The target is an XkdW family protein from Deinococcus: MIALVLRHLYPDADPLRDYVVADDGSGPRLITWNLAAPQPTPAELDAALPAAQARVETQQEMVQVQGMLDERYRMYTRALATGNGGAASEIQAEITDILAYLKELRDASRSA

The starting antibody Fv, numbered sequentially along each chain: VH: EVQLVESGGGLVKPGGSLKLSCAASGFDVDDYDMSWVRQTPEKRLEWVAMIKHDGGKKYYPDSVKGRFTISRDNAKNTLYLQMSSLRSEDTAMYYCARERLLGAFGYWGQGTLVTVSA VL: DIQMTQSPASQSASLGESVTITCLASQTIGHFLAWYQQKPGKSPQLLIYAASRLVDGVPSRFSGSGSGTKFSFKISSLQAEDFVSYYCQQSGRLPWTFGGGTKLEIK

Predicted starting complex, target first:
């Protein structure tokens, strides 16, 4: 996954202008390099792959968890509006748990 | 308070049909992903159906696909499992379960027993 | 389908000891792993989600760790009520699948 690794190594680069990864049927490969920095070697790309994959997995988890949080906010508001105090307390506990997990994911993403 | 109460289990012959119900209270059944999970006599747990909260898309493992149908009635706040073409290996305690966090099941009913025997 | 291999299937231990239960996933599931306790005659009860996060109200002697394919569940300072059954469950990829269970027995 060359593009994934380049995204990780050069997060400020524009993948439409600063480099191009293409797959002509032989697998993805780097075909254009327009950054001032030296083009990464295949070995450097391979070495960065585990960290790049972990970052993508964390980002995907964060998107999914944010969706779960947004859903819980709507449910909490509904429970309050209908006077269901038991449901509201349960949903608030879930929101607290989801917020703590989302913070963990954000902190992990920054440390990577 | 979140509560889930299953009913409709019983003894049925192979090839028969049975419909399980799960009455939900303390939350709206269409706001959460809801599942049926069964436990065999050997104490193995198997997820057997899910209905998504948004749009009601349904999912099944291959072991029950085409034979089981999950559904819900939002006005009655009730989840259902329609089982058909039942086999002896479908014998289990059937639990209604609600996702709590990240695909984990935080709320389970007491279960309803289904026995498939000639 | 992701196969969850849980070990050991049974374990004997004494009060106050520690035990570790392992689940191996046949493919990566990130952190999407839960641990359940099941007392005889009762439905399963969620203890841990996202591999390591304790559900509120669960005693701190329970812990979980791992990511990807290998996960561990530990009970420290075993209490009498802990000698019941435990299951892992993955939610990384449908269909959701459970480990085979571990029955914890008092020596």

Every structure and binding effect here is a model's prediction, and none should be taken as an experimental result.

We begin in CDR-H3 with heavy-chain p.Arg98Ser + p.Glu99Gln + p.Leu102Ala. In the parent, our best design so far, Arg98 forms a salt bridge with target Glu94, Glu99 grazes target Met68 and Arg72, and Leu102 rests against target Val65, Met68 and Tyr101. Predicted affinity falls, and no reliable pose emerges. Giving up a charge pair and hydrophobic bulk together may be too much. We keep the parent.

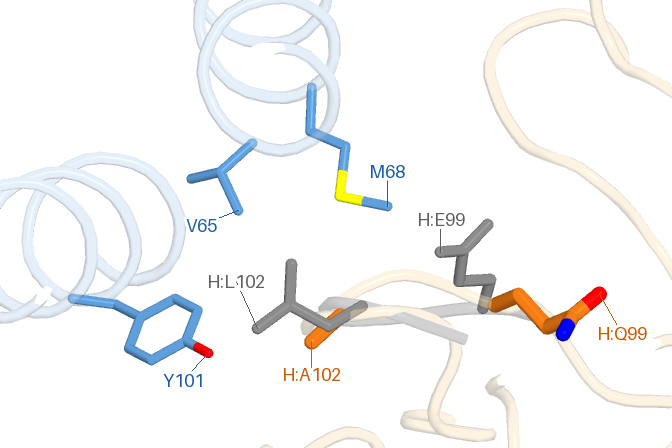
Heavy-chain p.Leu102Ala + p.Glu99Gln laid onto the parent's pose, with old side chains gray, new ones orange, and target Val65, Met68 and Tyr101 blue. The close-ups each come from a single predicted structure, whose polar contacts are dashed; the text goes by what most predictions agree on, which may be fewer bonds.

Next comes heavy-chain p.Arg100Ser + p.Leu101Val with light-chain p.Arg53Lys. Arg100 pairs with target Asp97 and makes a backbone hydrogen bond to target Arg72, while Leu101 lies against target Asp97 and Ile98. Arg53 touches target Ala100 and Tyr101 and pairs with Glu104. The prediction hardly moves, so the parent stays. Ser100 makes little contact, but Val101 covers target Glu94 and Ile98, and Lys53 still reaches Tyr101. New hydrogen bonds from CDR-H1 may offset the lost salt bridges.

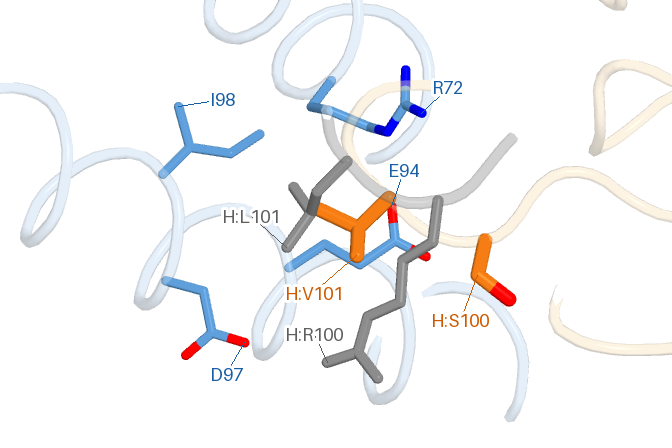
Heavy-chain p.Leu101Val + p.Arg100Ser, with target Arg72, Glu94, Asp97 and Ile98.

Now take heavy-chain p.Leu102Ile with light-chain p.Arg53Asn. Both original residues touch target Tyr101, and Arg53 also pairs with target Glu104. This mutant scores below the parent, with no trustworthy pose. Isoleucine branches nearer the backbone and asparagine is short and neutral, so either could loosen the fit around Tyr101.

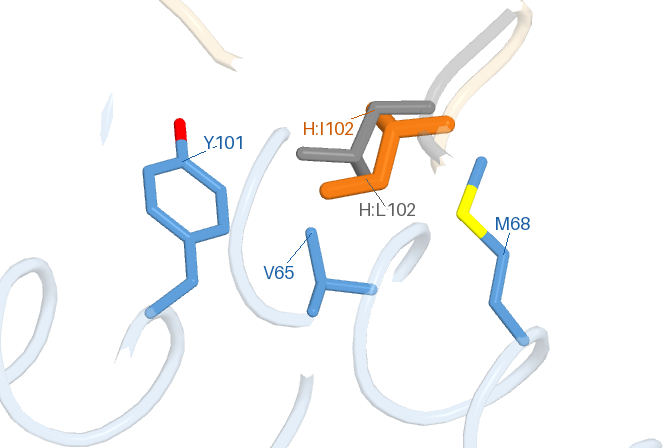
Heavy-chain p.Leu102Ile, with target Val65, Met68 and Tyr101.

Consider heavy-chain p.Arg100Asn + p.Tyr107Phe with light-chain p.Gly30Arg. Arg100 holds target Asp97 and Arg72, Tyr107 hydrogen-bonds to target Glu90, and Gly30 just brushes target Glu61. The mutant comes out behind in the prediction, and its placement is uncertain. Phenylalanine lacks the bonding hydroxyl and asparagine lacks the charge, but we cannot tell which change matters.

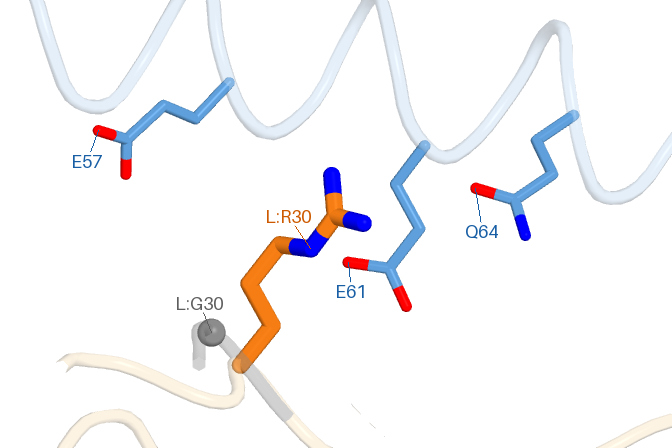
Light-chain p.Gly30Arg, with target Glu57, Glu61 and Gln64.

We turn to heavy-chain p.Arg100Glu with light-chain p.Tyr49Ser + p.Arg53Ser. The two arginines pair with target Asp97 and Glu104 respectively, and the framework residue Tyr49 skims Asp97. Predicted affinity falls, again without a dependable pose. A plausible reason is that this acidic stretch of helix loses its positive partners and is offered another acid.

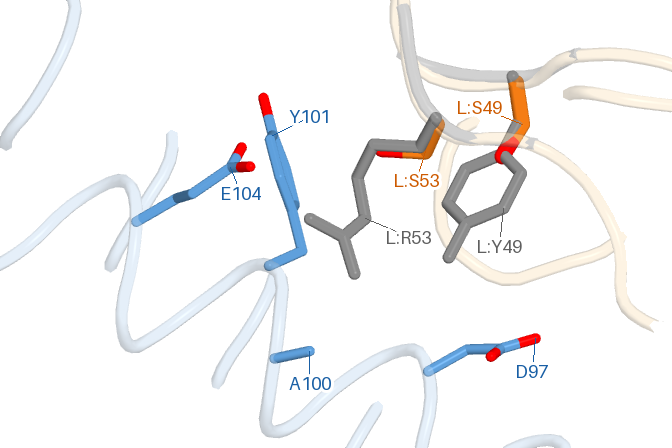
Light-chain p.Arg53Ser + p.Tyr49Ser laid onto the parent's pose, with target Asp97, Ala100, Tyr101 and Glu104.

The next mutant pairs heavy-chain p.Asp31Lys with light-chain p.His31Leu. Asp31 makes a salt bridge to target Arg78, and His31 bonds to target Glu61 through both backbone and side chain. It scores below the parent, and the model cannot place it with confidence. Lysine may repel Arg78, and leucine's side chain offers Glu61 no hydrogen bond.

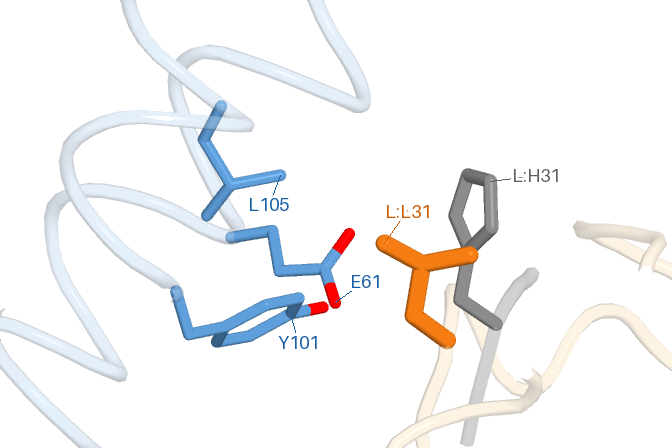
Light-chain p.His31Leu, with target Glu61, Tyr101 and Leu105.

Now we have heavy-chain p.Leu102Ile + p.Tyr107Lys. Leu102 sits on target Val65, Met68 and Tyr101, and Tyr107 bonds to target Glu90. The mutant draws level in the prediction, and the parent remains. Ile102 keeps Met68 and Tyr101, while Lys107 finds no stable partner. So the bond from Tyr107 looks dispensable, and since isoleucine is tolerated here, suspicion for the earlier loss shifts to light-chain p.Arg53Asn.

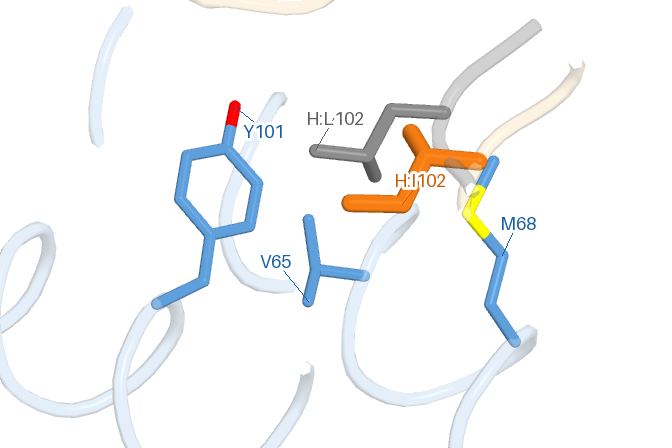
Heavy-chain p.Leu102Ile, with target Val65, Met68 and Tyr101.

In CDR-L1, we try light-chain p.Gly30Tyr + p.His31Gly. Gly30 has only a glancing contact with target Glu61, to which His31 is hydrogen-bonded. Predicted affinity rises, and this becomes the parent. Tyr30 lies along target Glu57, Gln60 and Glu61 and bonds to Gln60, while Gly31 preserves the backbone bond. The ring probably helps by covering unused helix surface, though the changes are not tested separately. Elsewhere, CDR-H1 gains bonds to target Asn84, and heavy-chain Arg98 and Arg100 lose their salt bridges to target Glu94 and Asp97.

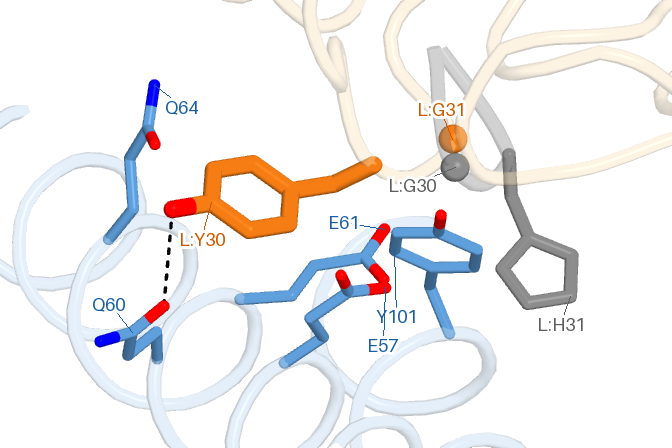
Light-chain p.Gly30Tyr + p.His31Gly, with target Glu57, Gln60, Glu61, Gln64 and Tyr101.

Next is heavy-chain p.Gly103Gln, at a CDR-H3 position with no consistent target contact. The mutant scores above the parent and replaces it. Gln103 leans on target Met68, and heavy-chain Tyr107 bonds to target Glu90. This change stands alone, so it earns the credit, perhaps by filling space beside the methionine or by stiffening the loop.

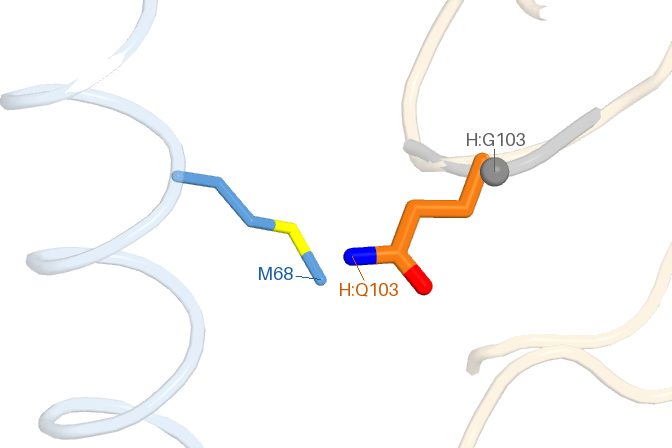
Heavy-chain p.Gly103Gln, with target Met68.

We now combine heavy-chain p.Tyr32Phe + p.His53Phe with light-chain p.Gly31His. Tyr32 touches target Ala87 and bonds to Glu90, His53 rests on target Glu71 and Met75, and Gly31 has its backbone bond to target Glu61. The mutant comes out ahead in the prediction, and we carry all three changes forward. Phe32 nestles against target Ala87, Glu90 and Ile91, and Phe53 extends its reach to target Arg74 and Arg78. The restored His31 touches and bonds to target Glu61 and Tyr101. Broader packing is the likely reason, since even charged side chains have nonpolar stems that a ring can cover.

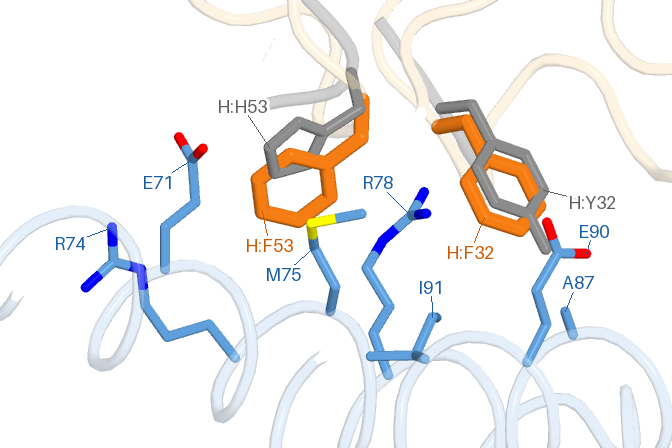
Heavy-chain p.His53Phe + p.Tyr32Phe, with target Glu71, Arg74, Met75, Arg78, Ala87, Glu90 and Ile91.

What about heavy-chain p.Asp30Gln? Asp30 engages target Arg78 through packing, a salt bridge and a backbone hydrogen bond. Predicted affinity holds steady, and we keep the parent. Gln30 retains only the backbone bond, and heavy-chain Phe53 adds one to the same arginine. The charge here seems optional, perhaps because heavy-chain Asp31 is next door.

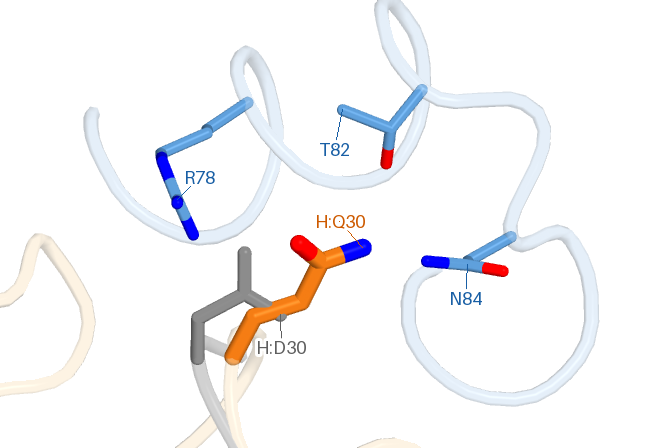
Heavy-chain p.Asp30Gln, with target Arg78, Thr82 and Asn84.

Back in CDR-L1, we have light-chain p.Thr28Asn + p.Phe32Ser. Thr28 bonds to target Glu57, and Phe32 spans target Glu61, Gln64, Val65 and Met68. The mutant comes out behind in the prediction and is set aside. Both new side chains make only faint contact. Serine presumably leaves a gap where the ring was, though the lost bond to Glu57 may also count.

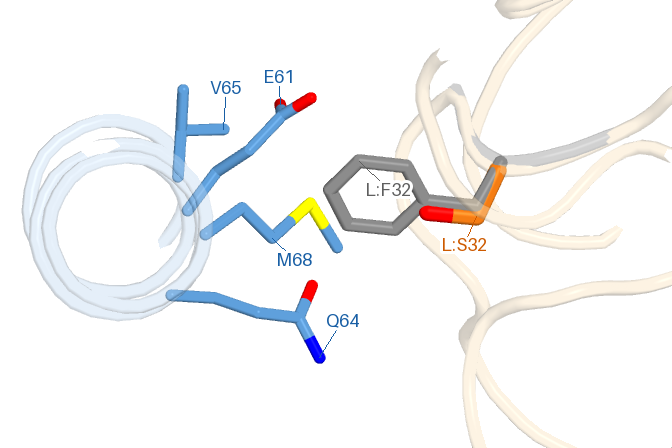
Light-chain p.Phe32Ser, with target Glu61, Gln64, Val65 and Met68.

In CDR-H3, consider heavy-chain p.Leu101Asn + p.Leu102Phe. In the current parent, Leu101 makes a backbone bond to target Glu94, and Leu102 touches target Ile98. Predicted affinity rises, giving us a new parent. Asn101 keeps that bond, adds bonds to the Glu94 backbone and to target Asp97, and fits against Glu94 and Ile98. Phe102 settles on target Met68 and Tyr101. The pair seems to match the surface, with an amide beside the acids and a ring on the hydrophobic patch, although neither is tested alone.

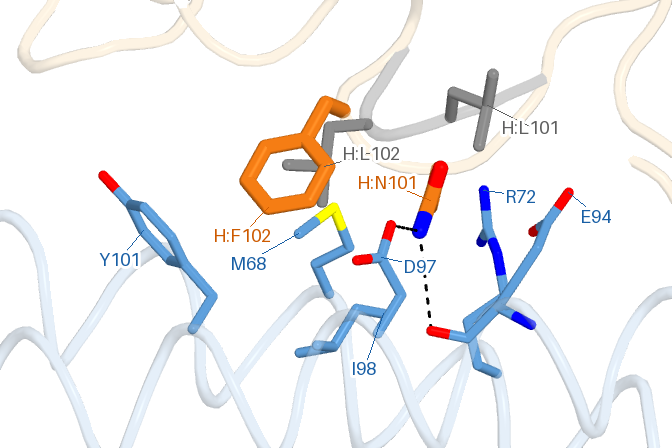
Heavy-chain p.Leu101Asn + p.Leu102Phe, with target Met68, Arg72, Glu94, Asp97, Ile98 and Tyr101.

Next we take heavy-chain p.Asp28Pro with light-chain p.Arg53Tyr. Asp28 bonds to target Asn84, while Arg53 pairs with target Asp97 and Glu104 and lies on Tyr101. The mutant scores about level with the parent, which stays. Pro28 rests against Asn84, and Tyr53 keeps the Tyr101 contact and hydrogen-bonds to Glu104. Taken with the lysine, asparagine and serine mutants, this suggests that reach matters more than charge at position 53.

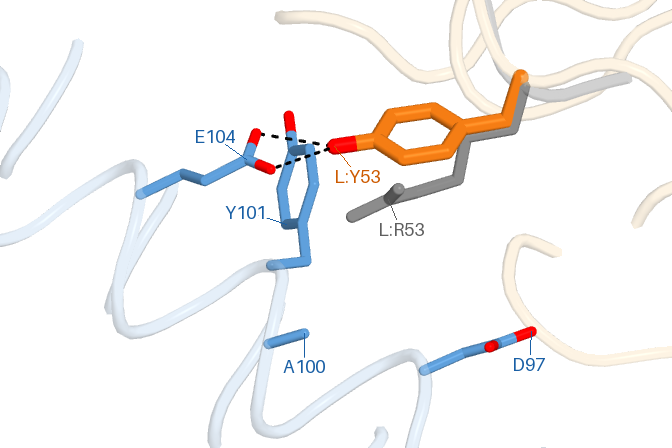
Light-chain p.Arg53Tyr, with target Asp97, Ala100, Tyr101 and Glu104.

Now comes light-chain p.Tyr49Phe + p.Gly92Thr. Tyr49 touches and bonds to target Asp97, and Gly92, in CDR-L3, makes a backbone bond to target Gln64. Predicted affinity is essentially unchanged, so neither change is kept. Thr92 preserves the backbone bond. Phe49 loses steady contact, and heavy-chain Asn101 and light-chain Arg53 also release Asp97, which suggests those bonds contribute little.

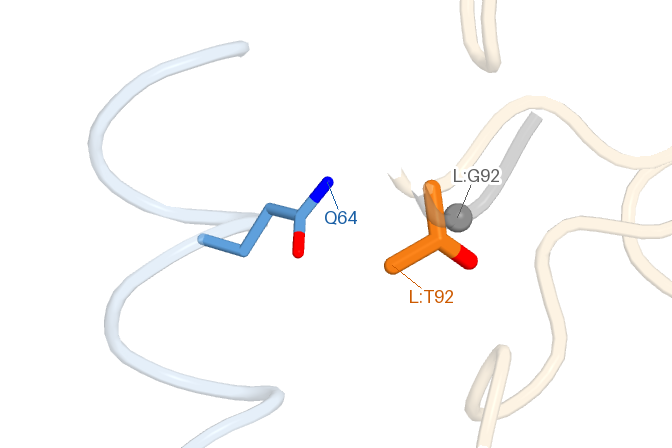
Light-chain p.Gly92Thr, with target Gln64.

In CDR-H1, we try heavy-chain p.Asp30Thr + p.Asp31Ser. Both aspartates pair with target Arg78, and Asp31 also bonds to target Asn84 and touches Ala87. The prediction is a tie, and the parent stands. Thr30 keeps a backbone bond to Arg78, while Ser31 only skims the surface. Even both salt bridges appear expendable, possibly because they are exposed to water.

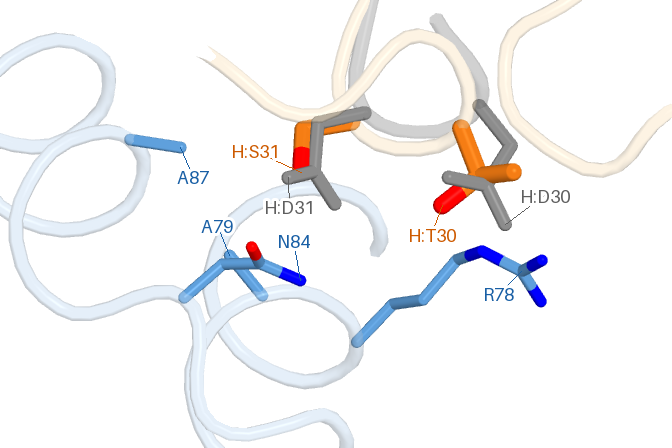
Heavy-chain p.Asp31Ser + p.Asp30Thr, with target Arg78, Ala79, Asn84 and Ala87.

Our best design, then, carries heavy-chain p.Tyr32Phe + p.His53Phe + p.Leu101Asn + p.Leu102Phe + p.Gly103Gln and light-chain p.Gly30Tyr. It scores far above the starting design in the prediction, with a confidently modelled interface.

Its sequence is: VH: EVQLVESGGGLVKPGGSLKLSCAASGFDVDDFDMSWVRQTPEKRLEWVAMIKFDGGKKYYPDSVKGRFTISRDNAKNTLYLQMSSLRSEDTAMYYCARERNFQAFGYWGQGTLVTVSA VL: DIQMTQSPASQSASLGESVTITCLASQTIYHFLAWYQQKPGKSPQLLIYAASRLVDGVPSRFSGSGSGTKFSFKISSLQAEDFVSYYCQQSGRLPWTFGGGTKLEIK

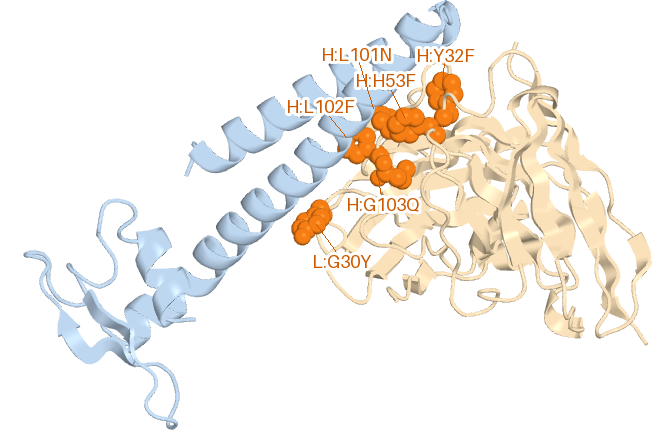
The whole final complex, with the target pale blue, the binder pale orange, and side chains that differ from the start as orange spheres.

So what does this target want? The predictions favor aromatic rings laid against its helices. Light-chain Tyr30 covers target Glu57, Gln60, Glu61 and Gln64, and light-chain Phe32 covers Gln64, Val65 and Met68. Heavy-chain Phe102 meets target Met68 and Tyr101, Phe53 spans target Glu71, Arg74, Met75 and Arg78, and Phe32 fits against target Ala87, Glu90 and Ile91.

Among those rings, the predictions favor hydrogen-bonding side chains: light-chain His31 for target Glu61 and Tyr101, and heavy-chain Asn101 beside target Glu94. They prefer glutamine to glycine at heavy-chain 103, although its Met68 contact is not evident in the final model, and a long side chain at light-chain 53 to reach target Tyr101.

Several salt bridges can be given up at little predicted cost, but mutants placing like charges near target Arg78 or Asp97 fall behind. So do those with small side chains at light-chain 32 or 53 or heavy-chain 102. Each of those losses involves several changes, so treat them as patterns to avoid rather than verdicts on single residues.